# Fitting a minibinder to a rhodanese domain

A tryptophan on a loop, with an arginine, a lysine and an isoleucine on a nearby helix, marks the site on our target, a rhodanese domain-containing protein from Erysipelotrichaceae.

Target sequence: MQKQKFDTDQKVELARKNGIDLIDVRDQEEYEKEHIPGAINIRWTEIQNHEVKPGSYLYCNSGRKSEIARQTLAKKNIQTENIGGVHFYSGKLTNESNH

Starting 94-residue minibinder: SSLAAEFNKLPIEEQIKILEIVKGKILSIAEELSKNLKPEIKAQIMKYAVDTVEFADKTEKLLKSEHKDQKLIKRYANEALDLVEIILFLAKTN

Predicted complex (target, then binder):
């Protein structure tokens, strides 16, 4: 397994600036408690069943589940980026959903 | 809910017991789950099982330490239990 230091803060800012979709691949309960503002929730075990835009940024807690999600989507020729996770994010988290 | 989320709700004595079980069993469970899978998938599962033992051991040591760094405990516990979930997922879907 590749050990990679993530710059989740930088990538979240890039997503905000460039209108890149930000996908939290954790369980719904974890997302509802707190998540990165603007993120939508698609559980990593179900990511293949959802429409995901190429270039979307994926995150979880530490990057492990989001790496599996990235690989699942890559097998469908959908290129995404694993940006790490909440453990590497120093910004403000929210419990508000995108309603 | 995730295994890590459920683990984090437990009293410390139960957390330690679970980590000891994981450390003692995950390699044999991973071997059994992967024995009939493609070699590259088995190799991936077994590597994750080794990593699970390492993070479970680190978490247990922090839980038993005088200064219980709760953020680091949560991070290492999440690492171990997320890996268990990934092992189970890979075994089920391959």
């Amino acid at each position: 397994m590749q050990k990679q230091k993530f710059d989740t803060d930088q990538k979240v800012e890039l997503a905000r600036k460039n209108g890149i979709d930000l996908i939290d691949v954790r369980d719904q309960e974890e997302y509802e408690k707190e998540h990165i503002p603007g993120a939508i929730n698609i559980r990593w075990t179900e990511i293949q069943n959802h429409e995901v835009k190429p270039g979307s940024y994926l995150y979880c807690n530490s990057g492990r589940k989001s790496e599996i999600a990235r690989q699942t989507l890559a097998k469908k020729n959908i290129q995404t980026e694993n940006i790490g996770g909440v453990h590497f994010y120093s910004g403000k988290l929210t419990n508000e959903s995108n309603h | 809910s995730s295994l890590a989320a459920e683990f984090n709700k437990l009293p410390i004595e139960e957390q330690i017991k679970i980590l000891e079980i994981v450390k003692g069993k995950i390699l044999s469970i991973a071997e059994e789950l992967s024995k009939n899978l493609k070699p590259e998938i088995k190799a991936q599962i077994m590597k994750y099982a080794v990593d699970t033992v390492e993070f479970a051991d680190k978490t247990e040591k922090l839980l038993k330490s005088e200064h219980k760094d709760q953020k680091l405990i949560k991070r290492y516990a999440n690492e171990a239990l997320d890996l268990v979930e990934i092992i189970l997922f890979l075994a089920k879907t391959n």

Every structure and outcome here is computed, and none is measured.

The binder starts out touching the target mainly through its fourth helix. Each design makes swaps in the current lead, the best binder so far. Residues belong to the binder unless marked as the target's.

## Design 1

Is binding enhanced by tyrosine in place of Phe89?

Prediction: Yes, enhanced. The ring still rests against target Trp44 and Thr45 but leaves target Ile68, while Asp51 gains a salt bridge to target Arg64. A more polar aromatic ring may suit this spot. This becomes the current lead.

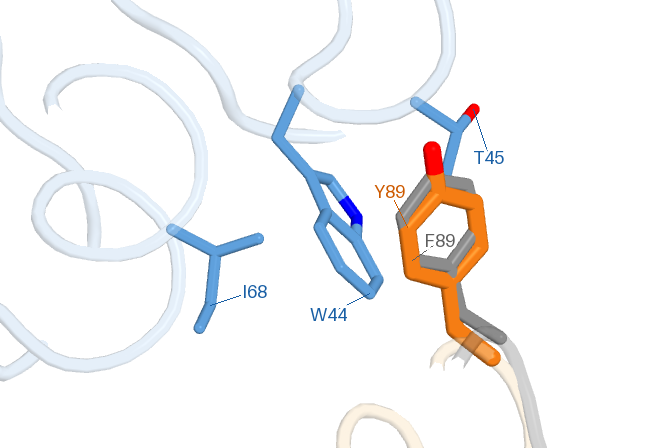
Phe89 (old, gray) and tyrosine (new, orange) beside target Trp44, Thr45 and Ile68 (blue). These views use one predicted model apiece and draw its polar contacts as dashes; a bond that most other predictions lack is treated as absent in the text.

## Design 2

With alanine in place of Leu83 and methionine in place of Ile86, does the binder bind more or less avidly?

Prediction: Far less avidly, it seems. Both original residues touch target Arg64, and Ile86 also meets target Trp44, Lys65 and Ile68. No reliable pose emerges, perhaps because this hydrophobic packing is disrupted.

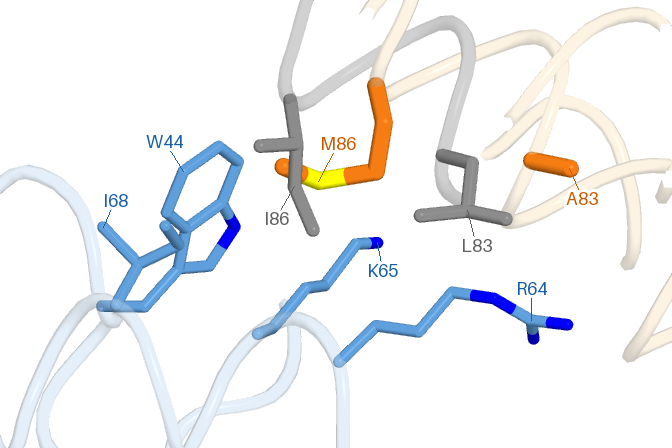
Ala83 and Met86 swaps, with target Trp44, Arg64, Lys65 and Ile68.

## Design 3

Would glutamine in place of Glu20, arginine in place of Gln44 and serine in place of Asn78 make binding worse or better?

Prediction: Better. Arg44 gains a hydrogen bond to target Gln71, despite nearing the positive target Lys75. Ser78 keeps asparagine's hydrogen bond to target His87, and position 20 makes no lasting contact. The credit cannot be divided, and all three swaps carry forward.

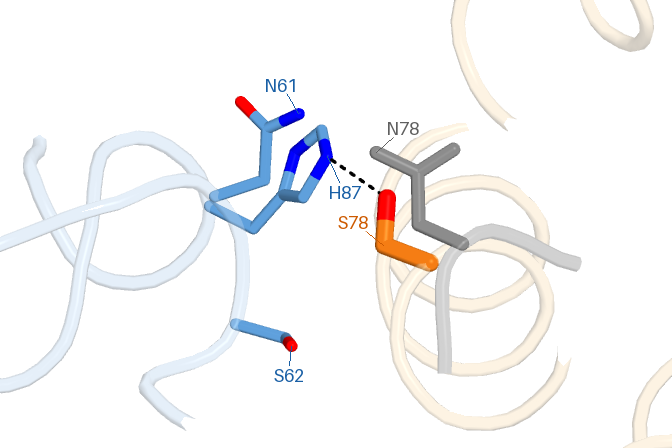
Serine in place of Asn78, with target Asn61, Ser62 and His87.

## Design 4

Weaker or stronger: the binder with leucine in place of Tyr48?

Prediction: Weaker. Tyrosine lies against target Ile68, whereas leucine only grazes target Arg64. The shorter side chain probably lacks the reach.

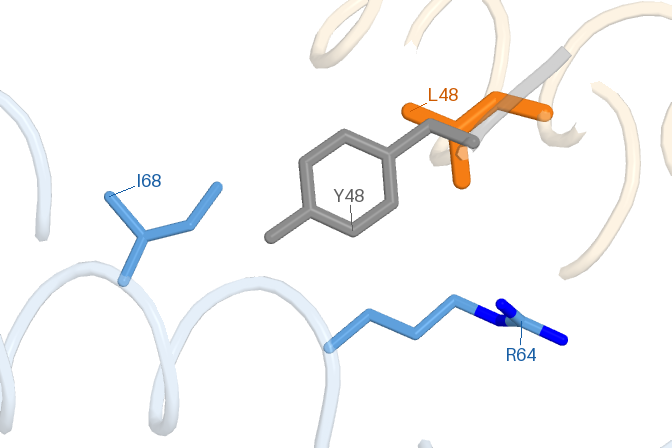
Leucine in place of Tyr48, with target Arg64 and Ile68.

## Design 5

Which better describes the design with leucine in place of Ser78: a stronger binder than the current lead, or a weaker one?

Prediction: A much weaker one. Leucine cannot keep the hydrogen bond to target His87, and it meets target Asn61 as the binder shifts. This position seems to prefer a small polar group.

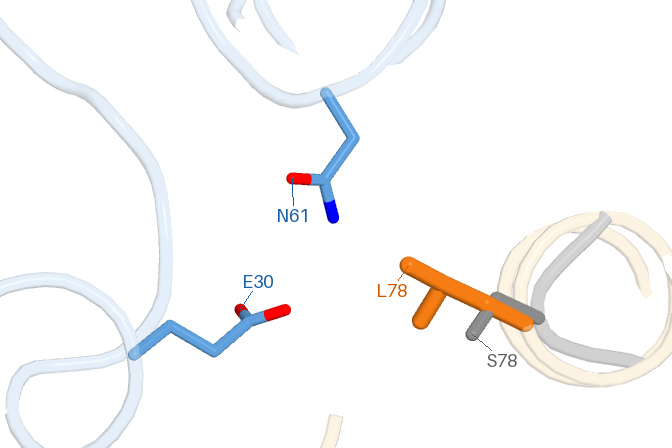
Leucine in place of Ser78 near target Glu30 and Asn61, with the old binder overlaid on the new pose.

## Design 6

Is binding enhanced by methionine in place of Arg44, tyrosine in place of Lys71 and asparagine in place of Tyr89?

Prediction: No, greatly diminished. Met44 loses the hydrogen bond to target Gln71, and Asn89 keeps target Trp44 but loses target Thr45. A new hydrogen bond from Tyr71 to the backbone of target His87 apparently cannot compensate.

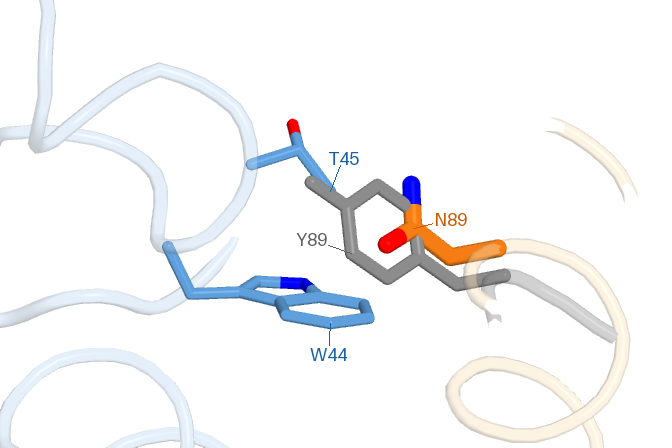
Asparagine in place of Tyr89, with target Trp44 and Thr45.

## Design 7

With alanine in place of Ser78 and arginine in place of Tyr89, is binding more or less avid?

Prediction: Far less avid, it seems. The binder cannot be placed with confidence. It gives up both the hydroxyl that bonds to target His87 and the ring against target Trp44, and either loss could matter.

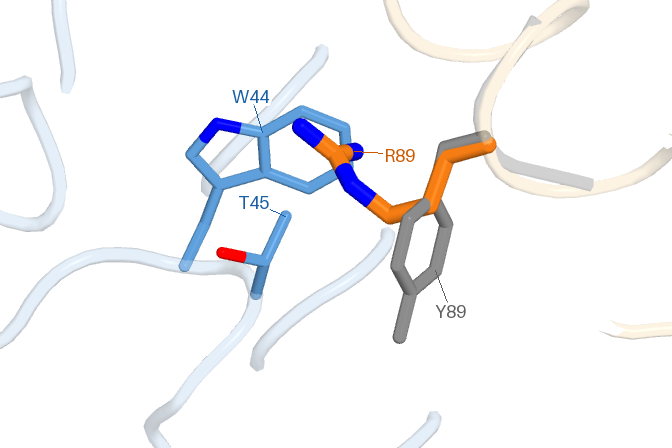
Arginine in place of Tyr89, overlaid on the earlier pose beside target Trp44 and Thr45.

## Design 8

Hypothetically, would isoleucine in place of Arg75 and glycine in place of Ala77 make binding worse or better?

Prediction: Worse. Isoleucine still touches target His87 but loses arginine's hydrogen bond to that residue's backbone and its contact with target Phe88. Position 77 has no steady partner, though glycine may loosen the helix.

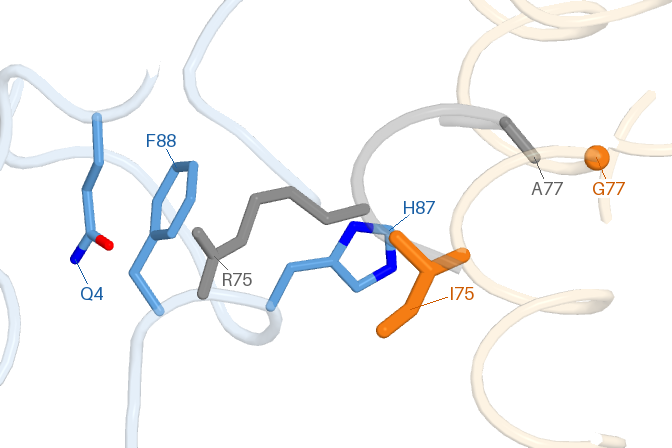
Ile75 and Gly77 swaps, with target His87 and Phe88.

## Design 9

Weaker or stronger: the binder with serine in place of Lys74?

Prediction: Weaker. Lysine only brushes target His87, and serine holds no contact. Yet the pose shifts, parting Arg44 from target Gln71 and Tyr48 from target Ile68. The local contacts do not explain why.

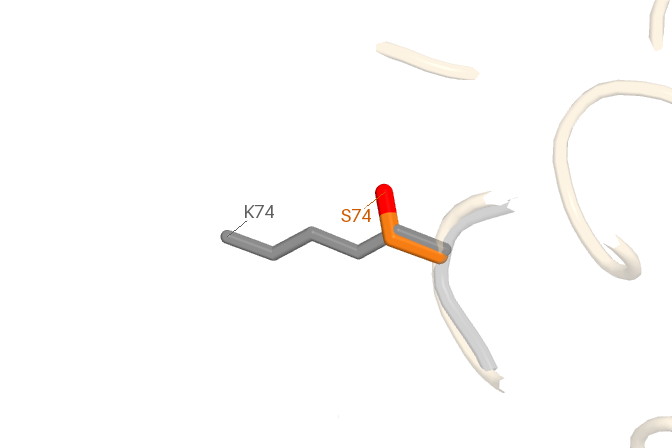
Serine in place of Lys74, with the old binder overlaid on the new pose.

## Design 10

With glutamine in place of Ala5, glutamine in place of Arg44 and leucine in place of Lys74, is this a stronger binder than the current lead, or a weaker one?

Prediction: A weaker one. Gln5 settles against target Glu30, but position 44 loses its hydrogen bond to target Gln71 and position 74 its light touch on target His87. The Asp51 salt bridge also goes.

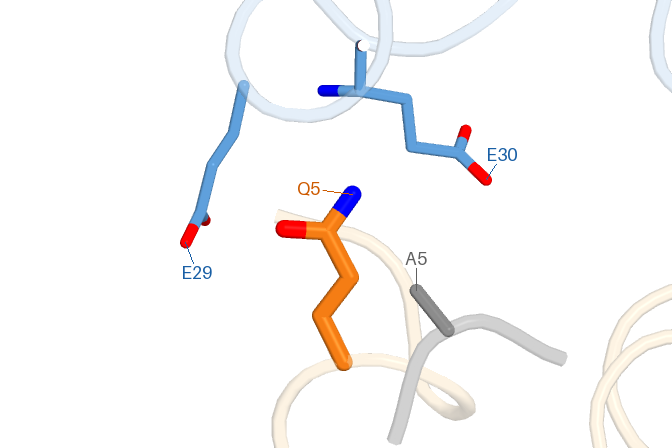
Glutamine in place of Ala5, with target Glu29 and Glu30.

## Design 11

Is binding enhanced by phenylalanine in place of Ala5 and threonine in place of Ile12?

Prediction: Yes, enhanced. Where alanine scarcely reaches target Glu30, the ring spans target Glu29, Glu30 and Lys33. Even charged side chains offer carbon stems for packing. Position 12 has no steady contact, so Phe5 is the likelier cause, though it is not tested alone. Both swaps join the current lead.

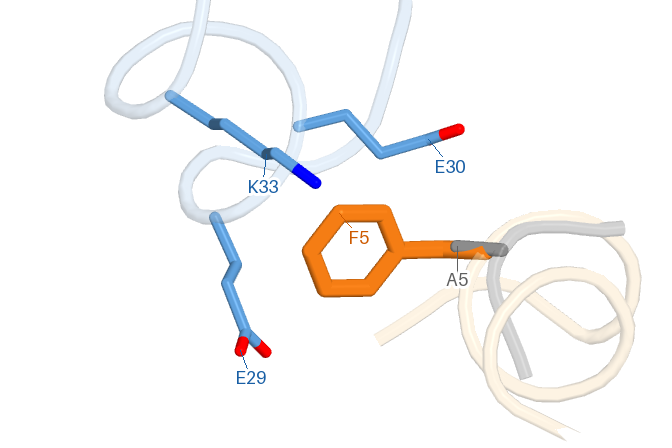
Phenylalanine in place of Ala5, with target Glu29, Glu30 and Lys33.

## Design 12

With arginine in place of Ala4, lysine in place of Glu85 and methionine in place of Tyr89, is binding more or less avid?

Prediction: Far less avid, it seems, with no dependable pose. Glu85 forms a salt bridge with target Lys65, so reversing its charge plausibly brings repulsion. Losing the tyrosine ring or adding bulk near target Asn61 may also hurt.

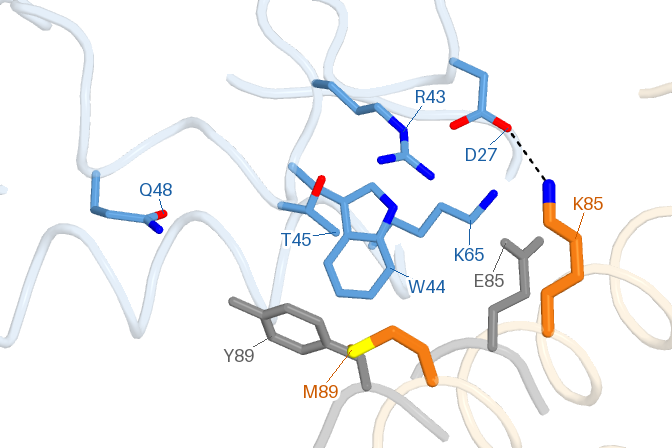
Lys85 and Met89 swaps, with target Asp27, Trp44, Thr45 and Lys65.

## Design 13

Would glutamine in place of Ala4 make binding worse or better?

Prediction: Much worse. Both side chains only skim the target near its Asn61, but Ser2 and Phe5 lose target Glu30, and Arg44 loses target Gln71. Extra bulk may unsettle the first helix, although such light contact hardly explains so large a drop.

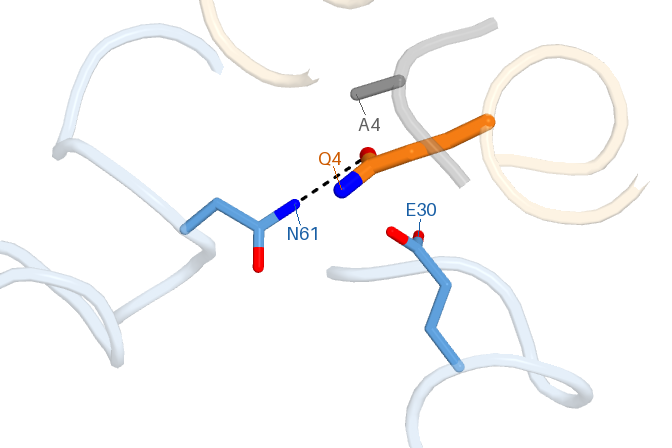
Glutamine in place of Ala4, with target Glu30 and Asn61.

## Design 14

Weaker or stronger: the binder with tyrosine in place of Phe55?

Prediction: Neither. Both rings just graze target Arg64, so the added hydroxyl seems to have little to do. The current lead keeps phenylalanine.

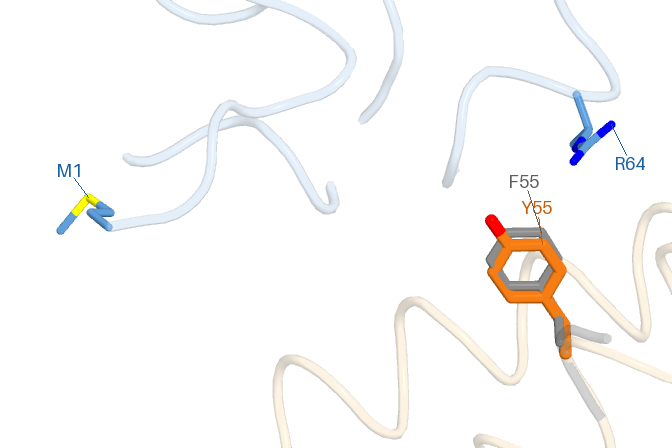
Tyrosine in place of Phe55, with target Met1 and Arg64.

## Design 15

Which describes the design with phenylalanine in place of Glu79 and tyrosine in place of Ile86: a stronger binder or a weaker one?

Prediction: A much weaker one, with no trustworthy pose. One swap removes a salt bridge to target Arg64, and the other may crowd the space isoleucine fills beside target Trp44.

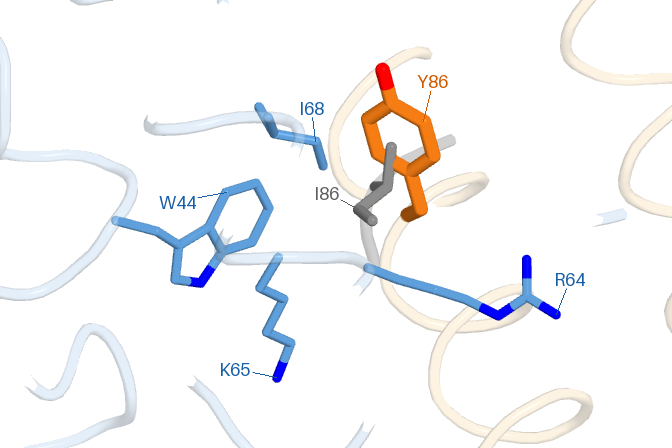
Tyrosine in place of Ile86, with target Trp44, Arg64, Lys65 and Ile68.

## Design 16

Is binding enhanced by histidine in place of Glu6 and aspartate in place of Glu79?

Prediction: No, essentially unaltered. His6 trades a like-charge pairing with target Glu29 for a hydrogen bond. Asp79 keeps the salt bridge to target Arg64, while Asp51 loses its own. Gains and losses may cancel, and neither swap is kept.

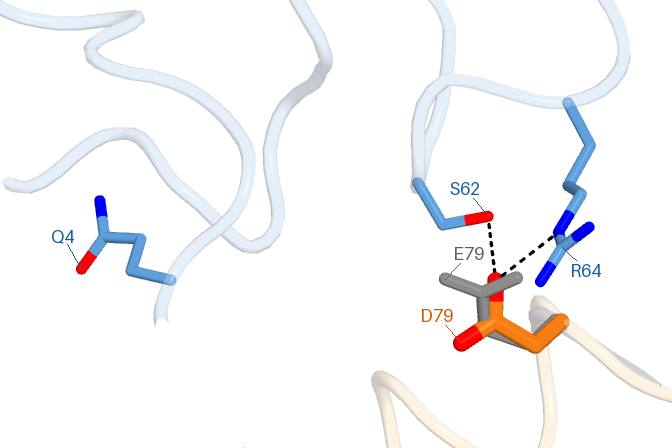
Aspartate in place of Glu79, with target Ser62 and Arg64.

## Design 17

With asparagine in place of Ser2, lysine in place of Arg75 and phenylalanine in place of Ile86, is binding more or less avid?

Prediction: Far less avid, it seems. The swaps put at risk Ser2's hydrogen bonds to target Asp27 and Glu30, Arg75's contacts with target His87 and Phe88, and Ile86's packing. With the pose uncertain, no single cause stands out.

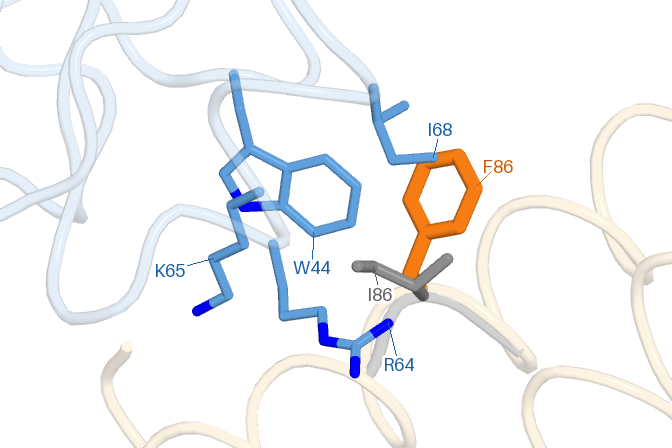
Phenylalanine in place of Ile86, overlaid on the earlier pose beside target Trp44, Arg64, Lys65 and Ile68.

## Design 18

Hypothetically, would leucine in place of Ile86 make binding worse or better?

Prediction: Much worse. Leucine keeps target Trp44 and Arg64 but loses target Lys65 and Ile68. The two side chains are the same size and differ in where they branch, which suggests that shape matters here as well as hydrophobicity.

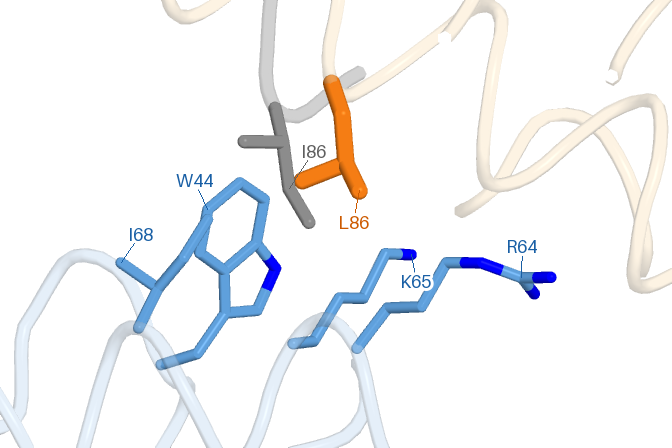
Leucine in place of Ile86, with target Trp44, Arg64, Lys65 and Ile68.

## What this target wants

The best overall is design 11, predicted to bind far better than the start. It carries Phe5, Thr12, Gln20, Arg44, Ser78 and Tyr89.

Final sequence: SSLAFEFNKLPTEEQIKILQIVKGKILSIAEELSKNLKPEIKARIMKYAVDTVEFADKTEKLLKSEHKDQKLIKRYASEALDLVEIILYLAKTN

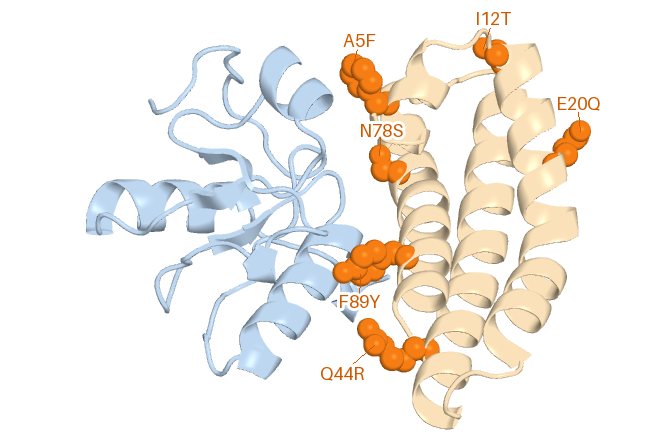
The final complex, with the target pale blue, the binder pale orange and the changed side chains as orange spheres.

The predictions favor a fourth helix with isoleucine at 86, nestled among target Trp44, Arg64, Lys65 and Ile68, and tyrosine at 89 against target Trp44. Around these, Leu83 adds packing, acids at 51 and 79 pair with target Arg64, and acids at 82 and 85 pair with target Lys65.

Farther out, they favor a small hydrogen-bonding residue at 78, tyrosine at 48, alanine at 4 and lysine at 74. Phenylalanine at 5 and arginines at 44 and 75 also look useful, though that evidence comes only from combined swaps.

The predictions argue against reshaping Ile86 or adding bulk at 4 or 78. Less directly, they also argue against losing the ring at 89 or the negative charges at 79 and 85.